The target is the molybdopterin synthase sulfur carrier subunit from Gordonia.

Target sequence: MAERTVTVTYFAALADRTGCRREELAVADLTVGGLRAAVLERHGRDVGELARLSLVLTGDDLVNDDAASIDSIVDLLPPFAGG

Starting nanobody, numbered sequentially along the chain: QVQLQESGGGLVQAGGSLRLSCAASGNKLSRFSVGWYRQAPGKERELVASINPFGDTNYADSVKGRFTISRDNAKNTVYLQMNSLKPEDTAVYYCAAVDVLKIYRGGGSLGHYDYWGQGTQVTVSS

The predicted pose of the binder on its target:
């Protein structure tokens, strides 16, 4: 079976709190929920909670539902202060 | 990369309602922060309402409680519901958008919009 890995790029507060711009994560499922679980496991509760508030960019789509499918390369976009 | 078309403007009596539409083509509006601006004759253009991809909204004090911005991603359209209209609301209303990724990648900021529609006239008679 092919290994399930996702290359994730962190932005804004996620990049700051993880100390990481980009990394590969092993995921149980190629879904938003699987990605969020992997982020929580790797980086702990504070980062994991921010990741749950974050939108996932997969291809041209911004998705938020834990059941939504993702590609092997994604961006995590946390909420930002409004203008 | 995205084209914006406003519609729904017109003449309405004070106290009435209008719903403006901002339809987008060429890209999915769901990844954009979208603002409605207005400009009355002889005045500077002002932000009226905005919505970001997270669903957060902001309103000018002059329209709070009367105007509502919303998004329908299936129709690729952002709306401005305008209730309890006053003569002071008379203006050309513009839809504006910026790709949220540009903001995250350091090429832009909130409140600086790259794409603009041509505007729709709203006239509120007393």
């Amino acid at each position: 079976m092919a290994e399930r890995t996702v290359t994730v790029t962190y932005f804004a507060a996620l990049a700051d709190r993880t100390g990481c711009r980009r990394e590969e994560l092993a995921v149980a499922d190629l879904t938003v929920g699987g990605l969020r679980a992997a982020v929580l496991e790797r980086h702990g509760r504070d980062v994991g909670e921010l990741a749950r508030l974050s939108l996932v960019l997969t291809g041209d789509d911004l998705v938020n539902d834990d059941a939504a499918s993702i590609d092997s390369i994604v961006d995590l976009l946390p909420p930002f202060a409004g203008g | 990369q995205v084209q914006l078309q406003e519609s729904g403007g017109g003449l309405v009596q004070a106290g009435g309602s209008l719903r403006l539409s901002c339809a987008a083509s060429g890209n999915k509006l769901s990844r954009f922060s979208v603002g409605w601006y207005r400009q009355a004759p002889g005045k500077e253009r002002e932000l009226v309402a905005s919505i970001n991809p997270f669903g957060d909204t902001n309103y000018a004090d002059s329209v709070k409680g009367r105007f509502t911005i919303s998004r329908d991603n299936a129709k690729n359209t952002v709306y401005l519901q305008m209730n309890s209209l006053k003569p002071e609301d008379t203006a050309v209303y513009y839809c504006a958008a910026v790709d949220v990724l540009k903001i995250y990648r350091g090429g832009g900021s909130l409140g600086h919009y790259d794409y603009w529609g041509q505007g729709t006239q709203v006239t509120v008679s007393s």

All structures and binding outcomes here came from computation, and none was measured in an experiment.

## Round 1: F54R, V100T

F54R with V100T was expected to weaken binding relative to the starting design, the first incumbent. Binder Phe54, in CDR2, had packed against target Leu55, Pro78 and Pro79, while CDR3 Val100 only grazed target Leu62 and Leu77. The variant could not be placed reliably. A charged arginine probably suited that nonpolar patch poorly, though the threonine may have contributed.

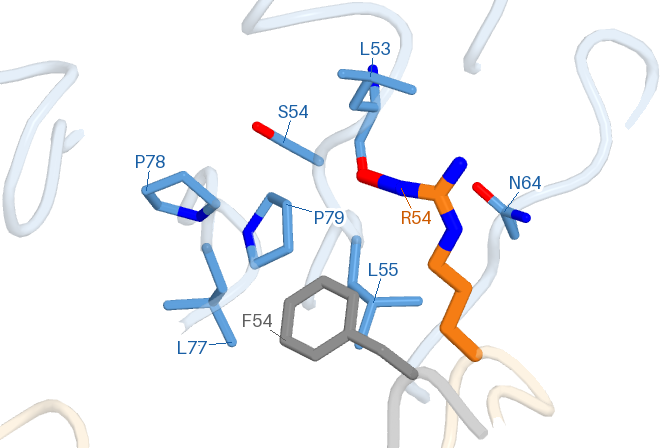
F54R near target Leu55, Pro78 and Pro79, with the old side chain gray, the new one orange and target residues blue. Only one of the repeated predictions is pictured each time, with dashes for its possible hydrogen bonds; the discussion ignores those that don't recur across predictions.

## Round 2: F54I, Y104I, L110Y

With F54I, Y104I and L110Y, predicted affinity worsened sharply. The incumbent's CDR3 Tyr104 lay against target Phe11, Ala12, Leu77, Pro78 and Phe80 and hydrogen-bonded to the Pro78 backbone; its Leu110 just brushed target Gly83. No dependable pose emerged. Trading two broad rings for smaller, branched isoleucines plausibly removed too much packing surface.

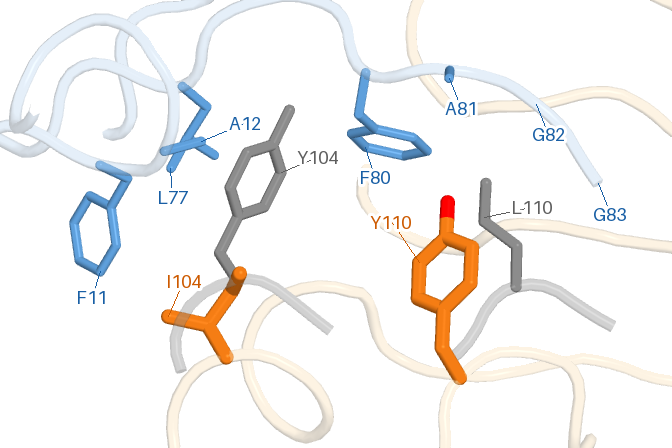
Y104I and L110Y laid onto the earlier pose, near target Phe11, Leu77, Phe80 and Gly83.

## Round 3: P53D, Y104L

In the model, P53D with Y104L strongly disfavored complex formation. Binder Pro53, in CDR2, had rested on target Leu62. Aspartate would bring charge to that greasy contact, while leucine lacks the flat face and hydroxyl of binder Tyr104. Either could explain the failure to settle into a pose.

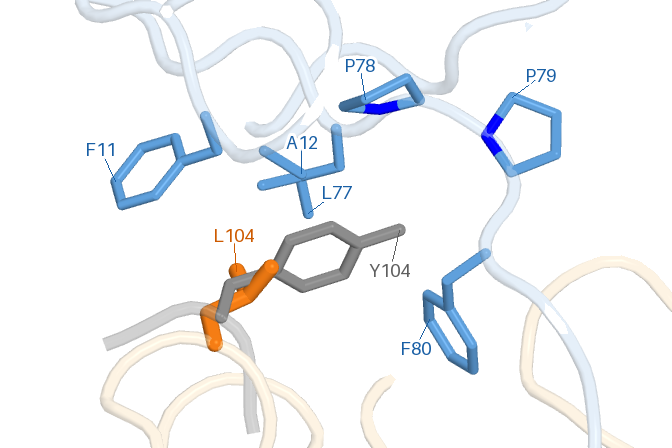
Y104L laid onto the earlier pose, near target Phe11, Leu77, Pro78 and Phe80.

## Round 4: R31Y, V100P, Y104N

What R31Y, V100P and Y104N produced was much weaker predicted binding. CDR1 Arg31 had formed a salt bridge with target Asp60 and leaned on target Leu62. Tyrosine cannot keep that charge pair, proline restricts the CDR3 backbone, and asparagine is small and polar for the site binder Tyr104 filled. With no trustworthy structure, these remained possible causes.

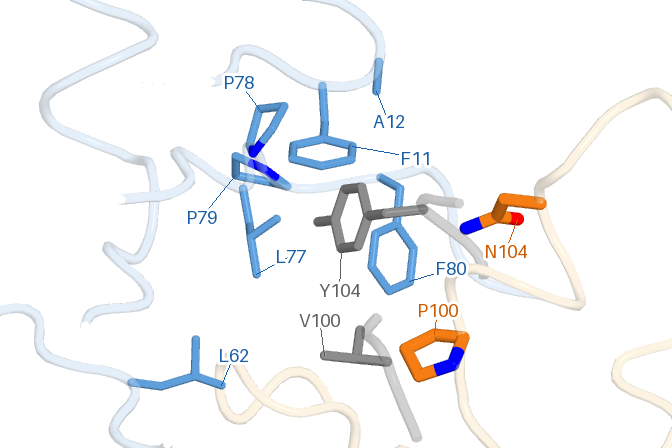
Y104N and V100P laid onto the earlier pose, near target Phe11, Leu62, Leu77 and Phe80.

## Round 5: K28H, L110P

Computed for K28H with L110P: essentially unaltered binding. CDR1 Lys28 had a salt bridge with target Asp61, whereas histidine only skimmed target Asp60 and Asp61. Binder Pro110 made no lasting contact. The bridge therefore seemed dispensable, but the incumbent stayed.

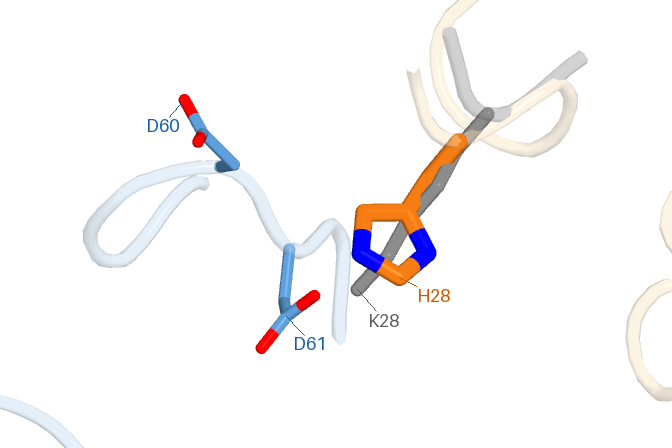
K28H beside target Asp60 and Asp61.

## Round 6: N52Y

N52Y was expected to weaken binding. CDR2 Asn52 had made only glancing contact with target Phe80. Tyrosine could in principle stack on that ring, but the variant gave no reliable pose, perhaps because the position had too little room.

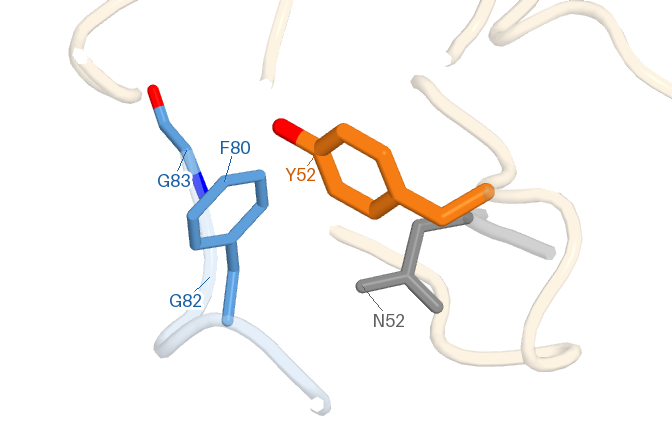
N52Y near target Phe80, Gly82 and Gly83.

## Round 7: L101F

With L101F, predicted affinity worsened. CDR3 Leu101 had nestled against target Leu57 and Leu77, and with phenylalanine the placement became uncertain. Both side chains are hydrophobic, so shape was the likelier issue: a rigid ring may fit these leucines less well.

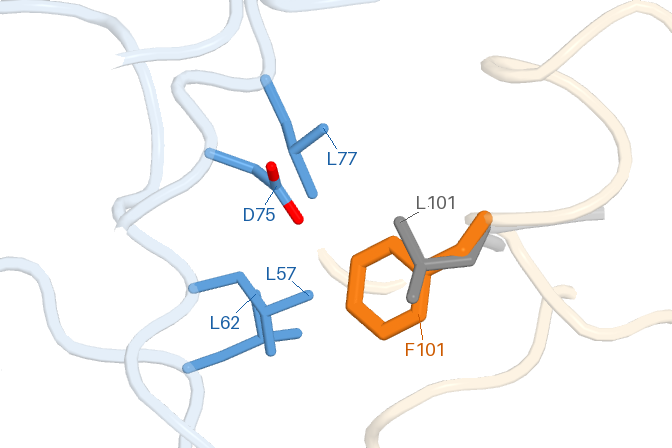
L101F near target Leu57, Asp75 and Leu77.

## Round 8: K28N, N58L, V100W

K28N, N58L and V100W together strongly disfavored the modelled complex, leaving no credible pose. Asparagine could not keep the binder Lys28 salt bridge, but round 5 had tolerated that loss, and CDR2 Asn58 had no persistent target contact. That made crowding by the bulky binder Trp100 a reasonable, untested suspect.

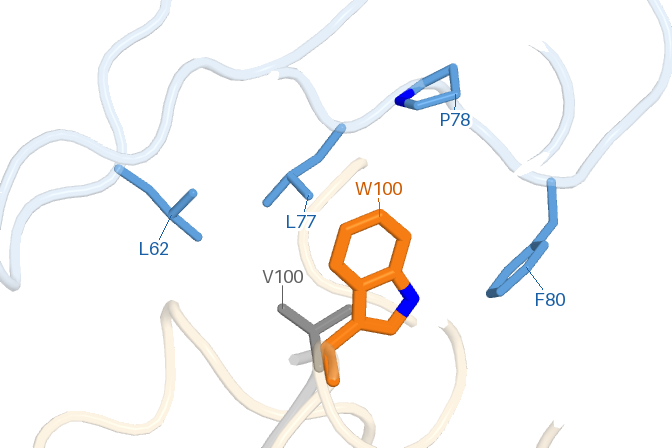
V100W near target Leu62, Leu77 and Phe80.

## Round 9: F54Y, N58G

What F54Y with N58G produced was weaker predicted binding. Tyrosine kept the ring that had covered target Leu55, Pro78 and Pro79 but added a polar hydroxyl, and glycine may have loosened CDR2. The pose was too uncertain to tell which mattered.

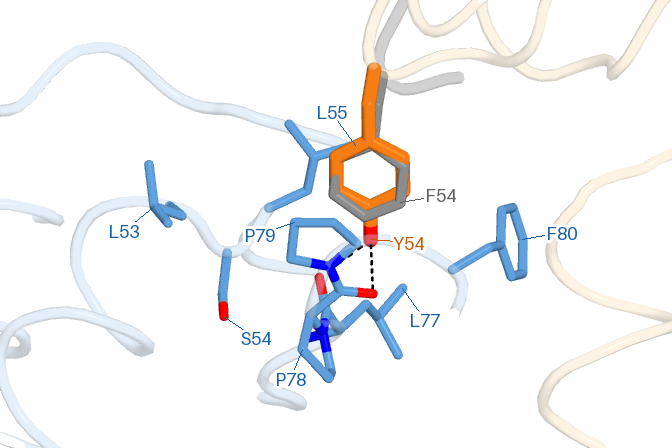
F54Y near target Leu55, Pro78 and Pro79.

## Round 10: R31Q

Computed for R31Q: weaker binding to the target, without a well-defined complex. Glutamine is shorter than arginine and neutral, so it could not reproduce the salt bridge to target Asp60 and might reach target Leu62 less well. This single change suggested that binder Arg31 contributed through charge, length or both.

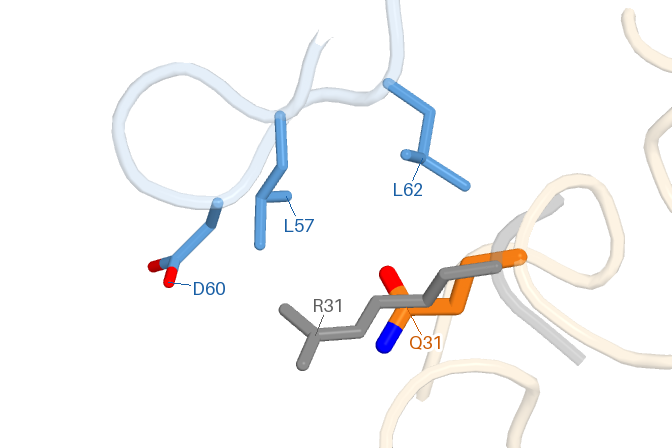
R31Q near target Leu57, Asp60 and Leu62.

## Round 11: F54I, R105W

F54I with R105W was expected to weaken binding considerably. Isoleucine again replaced the binder's ring over target Leu55 and the prolines, and tryptophan replaced CDR3 Arg105, which had packed on target Phe11. No convincing pose resulted. Both variants carrying Ile54 fared badly, though neither isolated it.

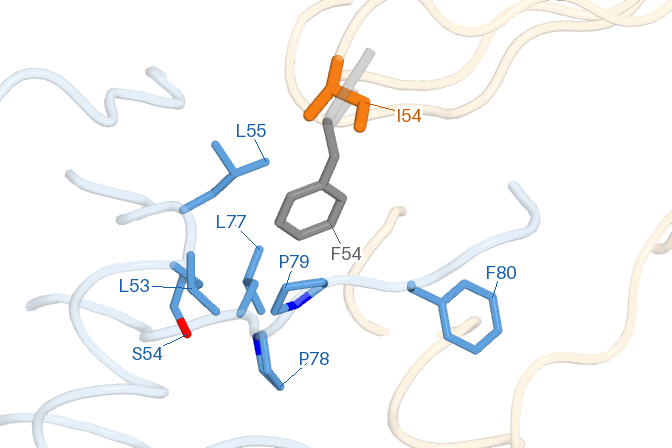
F54I near target Leu55, Pro78 and Pro79.

## Round 12: F54W, Y104F, L110F

With F54W, Y104F and L110F, predicted affinity was roughly maintained, and the incumbent stayed. Binder Trp54 kept the old packing and added target Leu77, including a hydrogen bond to its backbone. Binder Phe104 retained the tyrosine's packing partners without the hydrogen bond, and Phe110 reached target Phe80. The salt bridge between binder Arg31 and target Asp60 disappeared.

Gains may have offset losses. Still, the contrast with the nonaromatic replacements suggested that rings mattered at binder positions 54 and 104.

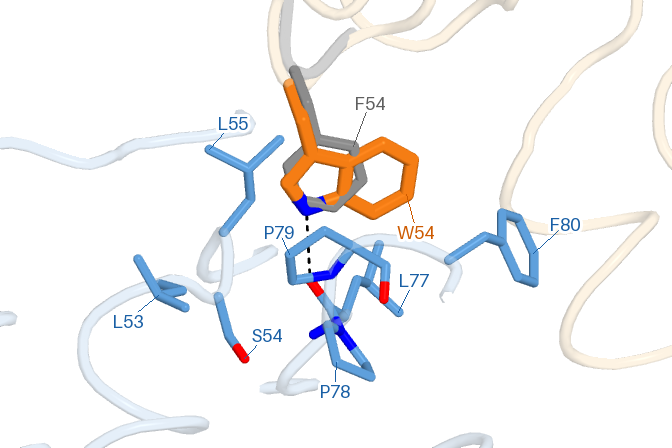
F54W near target Leu55, Leu77, Pro78 and Pro79.

## Round 13: S30R

In the model, S30R strongly favored complex formation, and this variant became the incumbent. CDR1 Ser30 had scarcely reached target Leu62, whereas arginine packed against it. No new salt bridge appeared, so the benefit probably came from arginine's long aliphatic stem covering the leucine.

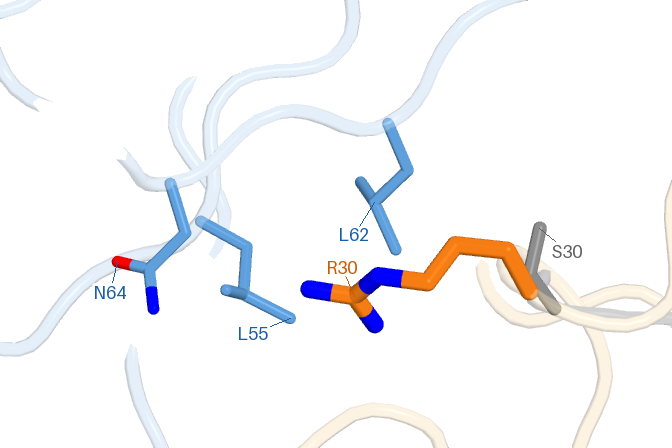
S30R near target Leu55, Leu62 and Asn64.

## Round 14: F32Y, R105Y, G106Y

What F32Y, R105Y and G106Y produced was tighter predicted binding, and all three joined S30R in the incumbent. Binder positions 32 (CDR1) and 106 (CDR3) had no stable target contact before or after. Arg105, by then only grazing target Phe11, gave way to a tyrosine that grazed target Arg21. Binder Val100 gained packing on target Leu77, hinting at a shift in CDR3, but no single change could be credited.

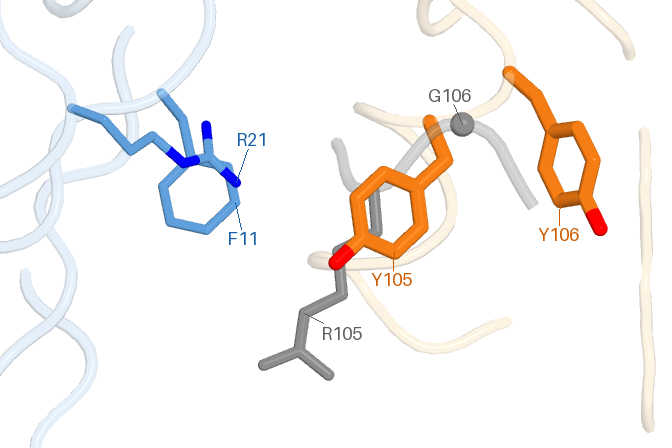
R105Y and G106Y near target Phe11 and Arg21.

## Round 15: P53W, F54Y

Computed for P53W with F54Y: weaker binding to the target. Binder Trp53 still packed on target Leu62. Tyr54 hydrogen-bonded to the backbone of target Leu77 and Pro78 but lost the packing on Pro78 and Phe80 that the incumbent's Phe54 had.

Binder Lys28 gained packing on target Asp61, and Arg31 a hydrogen bond to the target Gly59 backbone. However, binder Arg31, Asn52 and Leu101 lost their packing on target Leu62, Phe80 and Leu77, respectively. The new bonds apparently did not repay the lost nonpolar contact.

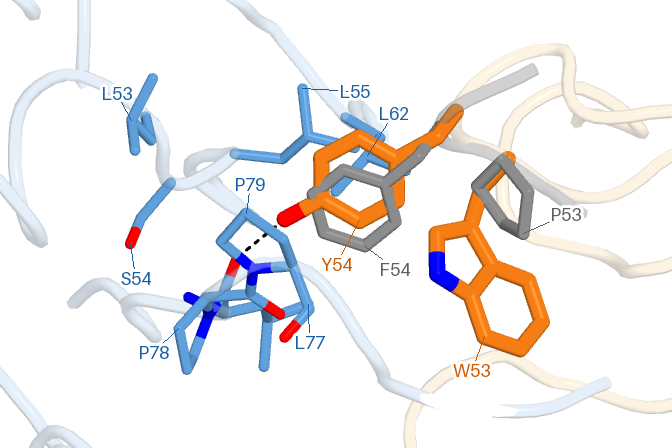
F54Y and P53W near target Leu55, Leu62, Leu77 and Pro78.

## Round 16: S33A, G111S

S33A with G111S was expected to improve binding, and both were carried into the incumbent. Neither binder position 33 in CDR1 nor 111 in CDR3 consistently touched the target before or after, so the contacts did not explain the gain. An effect on loop shape was possible.

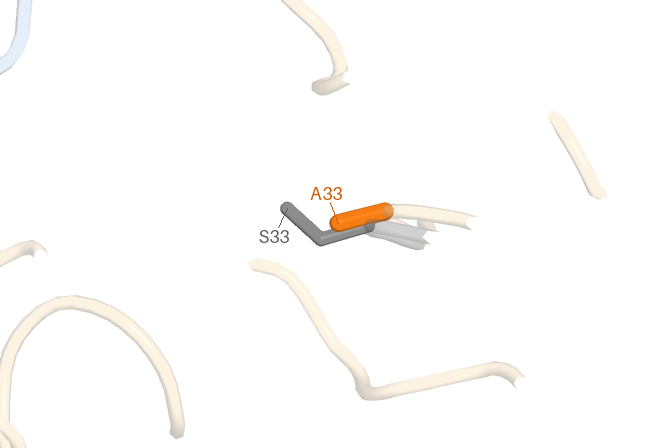
S33A, with no target residue close enough to be drawn.

## Round 17: P53S

With P53S, predicted affinity worsened greatly. Where binder Pro53 had packed on target Leu62, serine only brushed Leu55 and Leu62. Binder Asn52 also lost its packing on target Phe80, although Arg31 gained a hydrogen bond to the target Gly59 backbone. Proline likely supplied both a nonpolar surface and a CDR2 shape that positioned its neighbors.

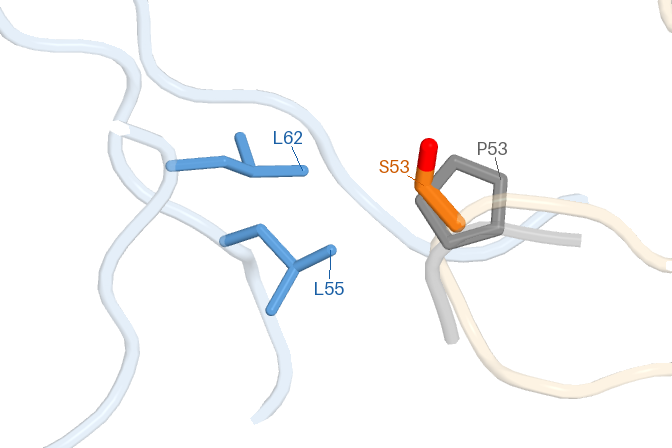
P53S near target Leu55 and Leu62.

## Round 18: Y104W

Y104W strongly disfavored the predicted complex. Tryptophan still contacted target Phe11, Ala12, Leu77 and Phe80, but lost both the packing and the backbone hydrogen bond at Pro78. Binder Phe54 picked up target Leu77. Since phenylalanine had been tolerated without that bond in round 12, albeit alongside other changes, poor fit of the larger ring probably contributed.

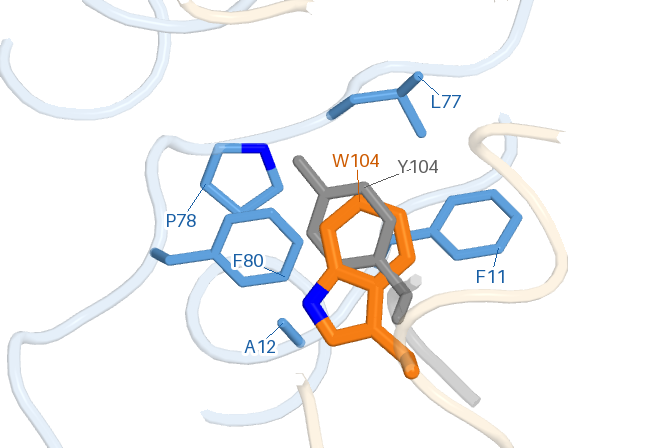
Y104W among target Phe11, Ala12, Leu77, Pro78 and Phe80.

## Round 19: R30S, Y32F, F54L

What R30S, Y32F and F54L produced was far weaker predicted binding. Binder Ser30 again hardly reached target Leu62, and position 32 remained out of contact. Leu54 kept target Leu55 and Phe80 but lost Pro78 and Pro79.

Binder Arg31 left target Leu62, gaining packing on Asp60 and a hydrogen bond to the Gly59 backbone, while binder Leu101 gained target Asp75. Undoing round 13 and uncovering the prolines probably both hurt.

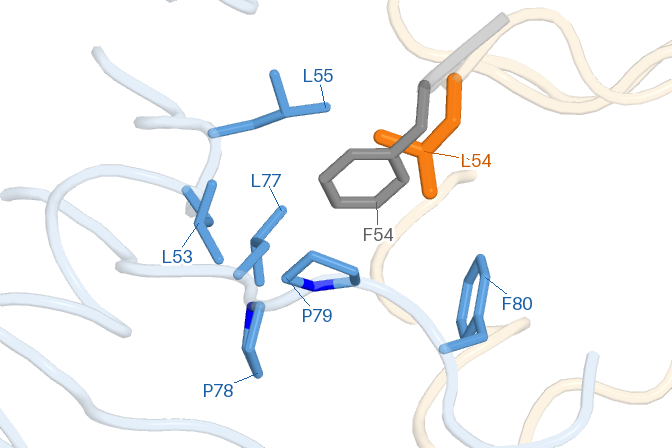
F54L near target Leu55, Pro78, Pro79 and Phe80.

## The final design

The best design was the round 16 incumbent, carrying S30R, F32Y, S33A, R105Y, G106Y and G111S. It was predicted to bind far better than the start, with a confidently modelled interface.

Final sequence: QVQLQESGGGLVQAGGSLRLSCAASGNKLRRYAVGWYRQAPGKERELVASINPFGDTNYADSVKGRFTISRDNAKNTVYLQMNSLKPEDTAVYYCAAVDVLKIYYYGGSLSHYDYWGQGTQVTVSS

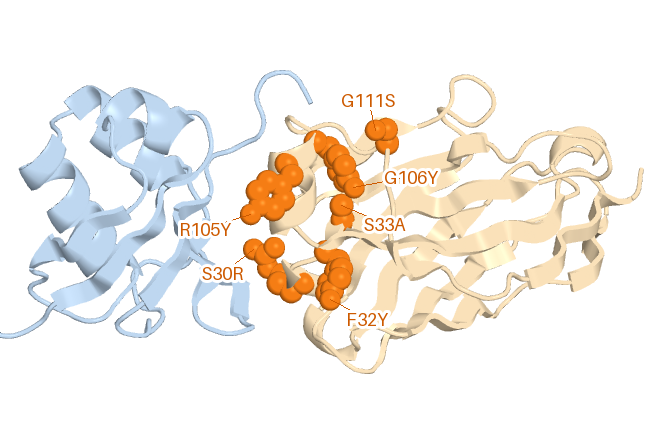
The final complex, with the target pale blue, the binder pale orange and side chains that differ from the start as orange spheres.

## What this target wants from a binder

The predictions favored close coverage of the target's nonpolar surface, with two binder rings around its Leu77 to Phe80 stretch. Phe54 covered target Leu55, Pro78, Pro79 and Phe80. Tyr104 covered target Phe11, Ala12, Leu77, Pro78 and Phe80 and bonded to the Pro78 backbone. Trp54 and Phe104 were tolerated in one shared variant, without net gain.

Aliphatic binder residues filled in around them: Pro53 on target Leu62, Val100 on Leu77, Leu101 on Phe11, Leu57 and Leu77, and Ile103 on Phe80, which the small Asn52 also met.

In CDR1, the predictions favored long, basic side chains. Arg30 packed on target Leu62, the clearest single gain, and Arg31 combined packing on target Leu57 and Leu62 with a salt bridge to Asp60. The bridge from Lys28 to target Asp61 seemed less important.

The models argued against nonaromatic residues at binder positions 54 and 104, larger rings such as Tyr52, Phe101 or Trp104, replacing Pro53, shortening Arg30 or Arg31, and gaining hydrogen bonds at the expense of nonpolar packing.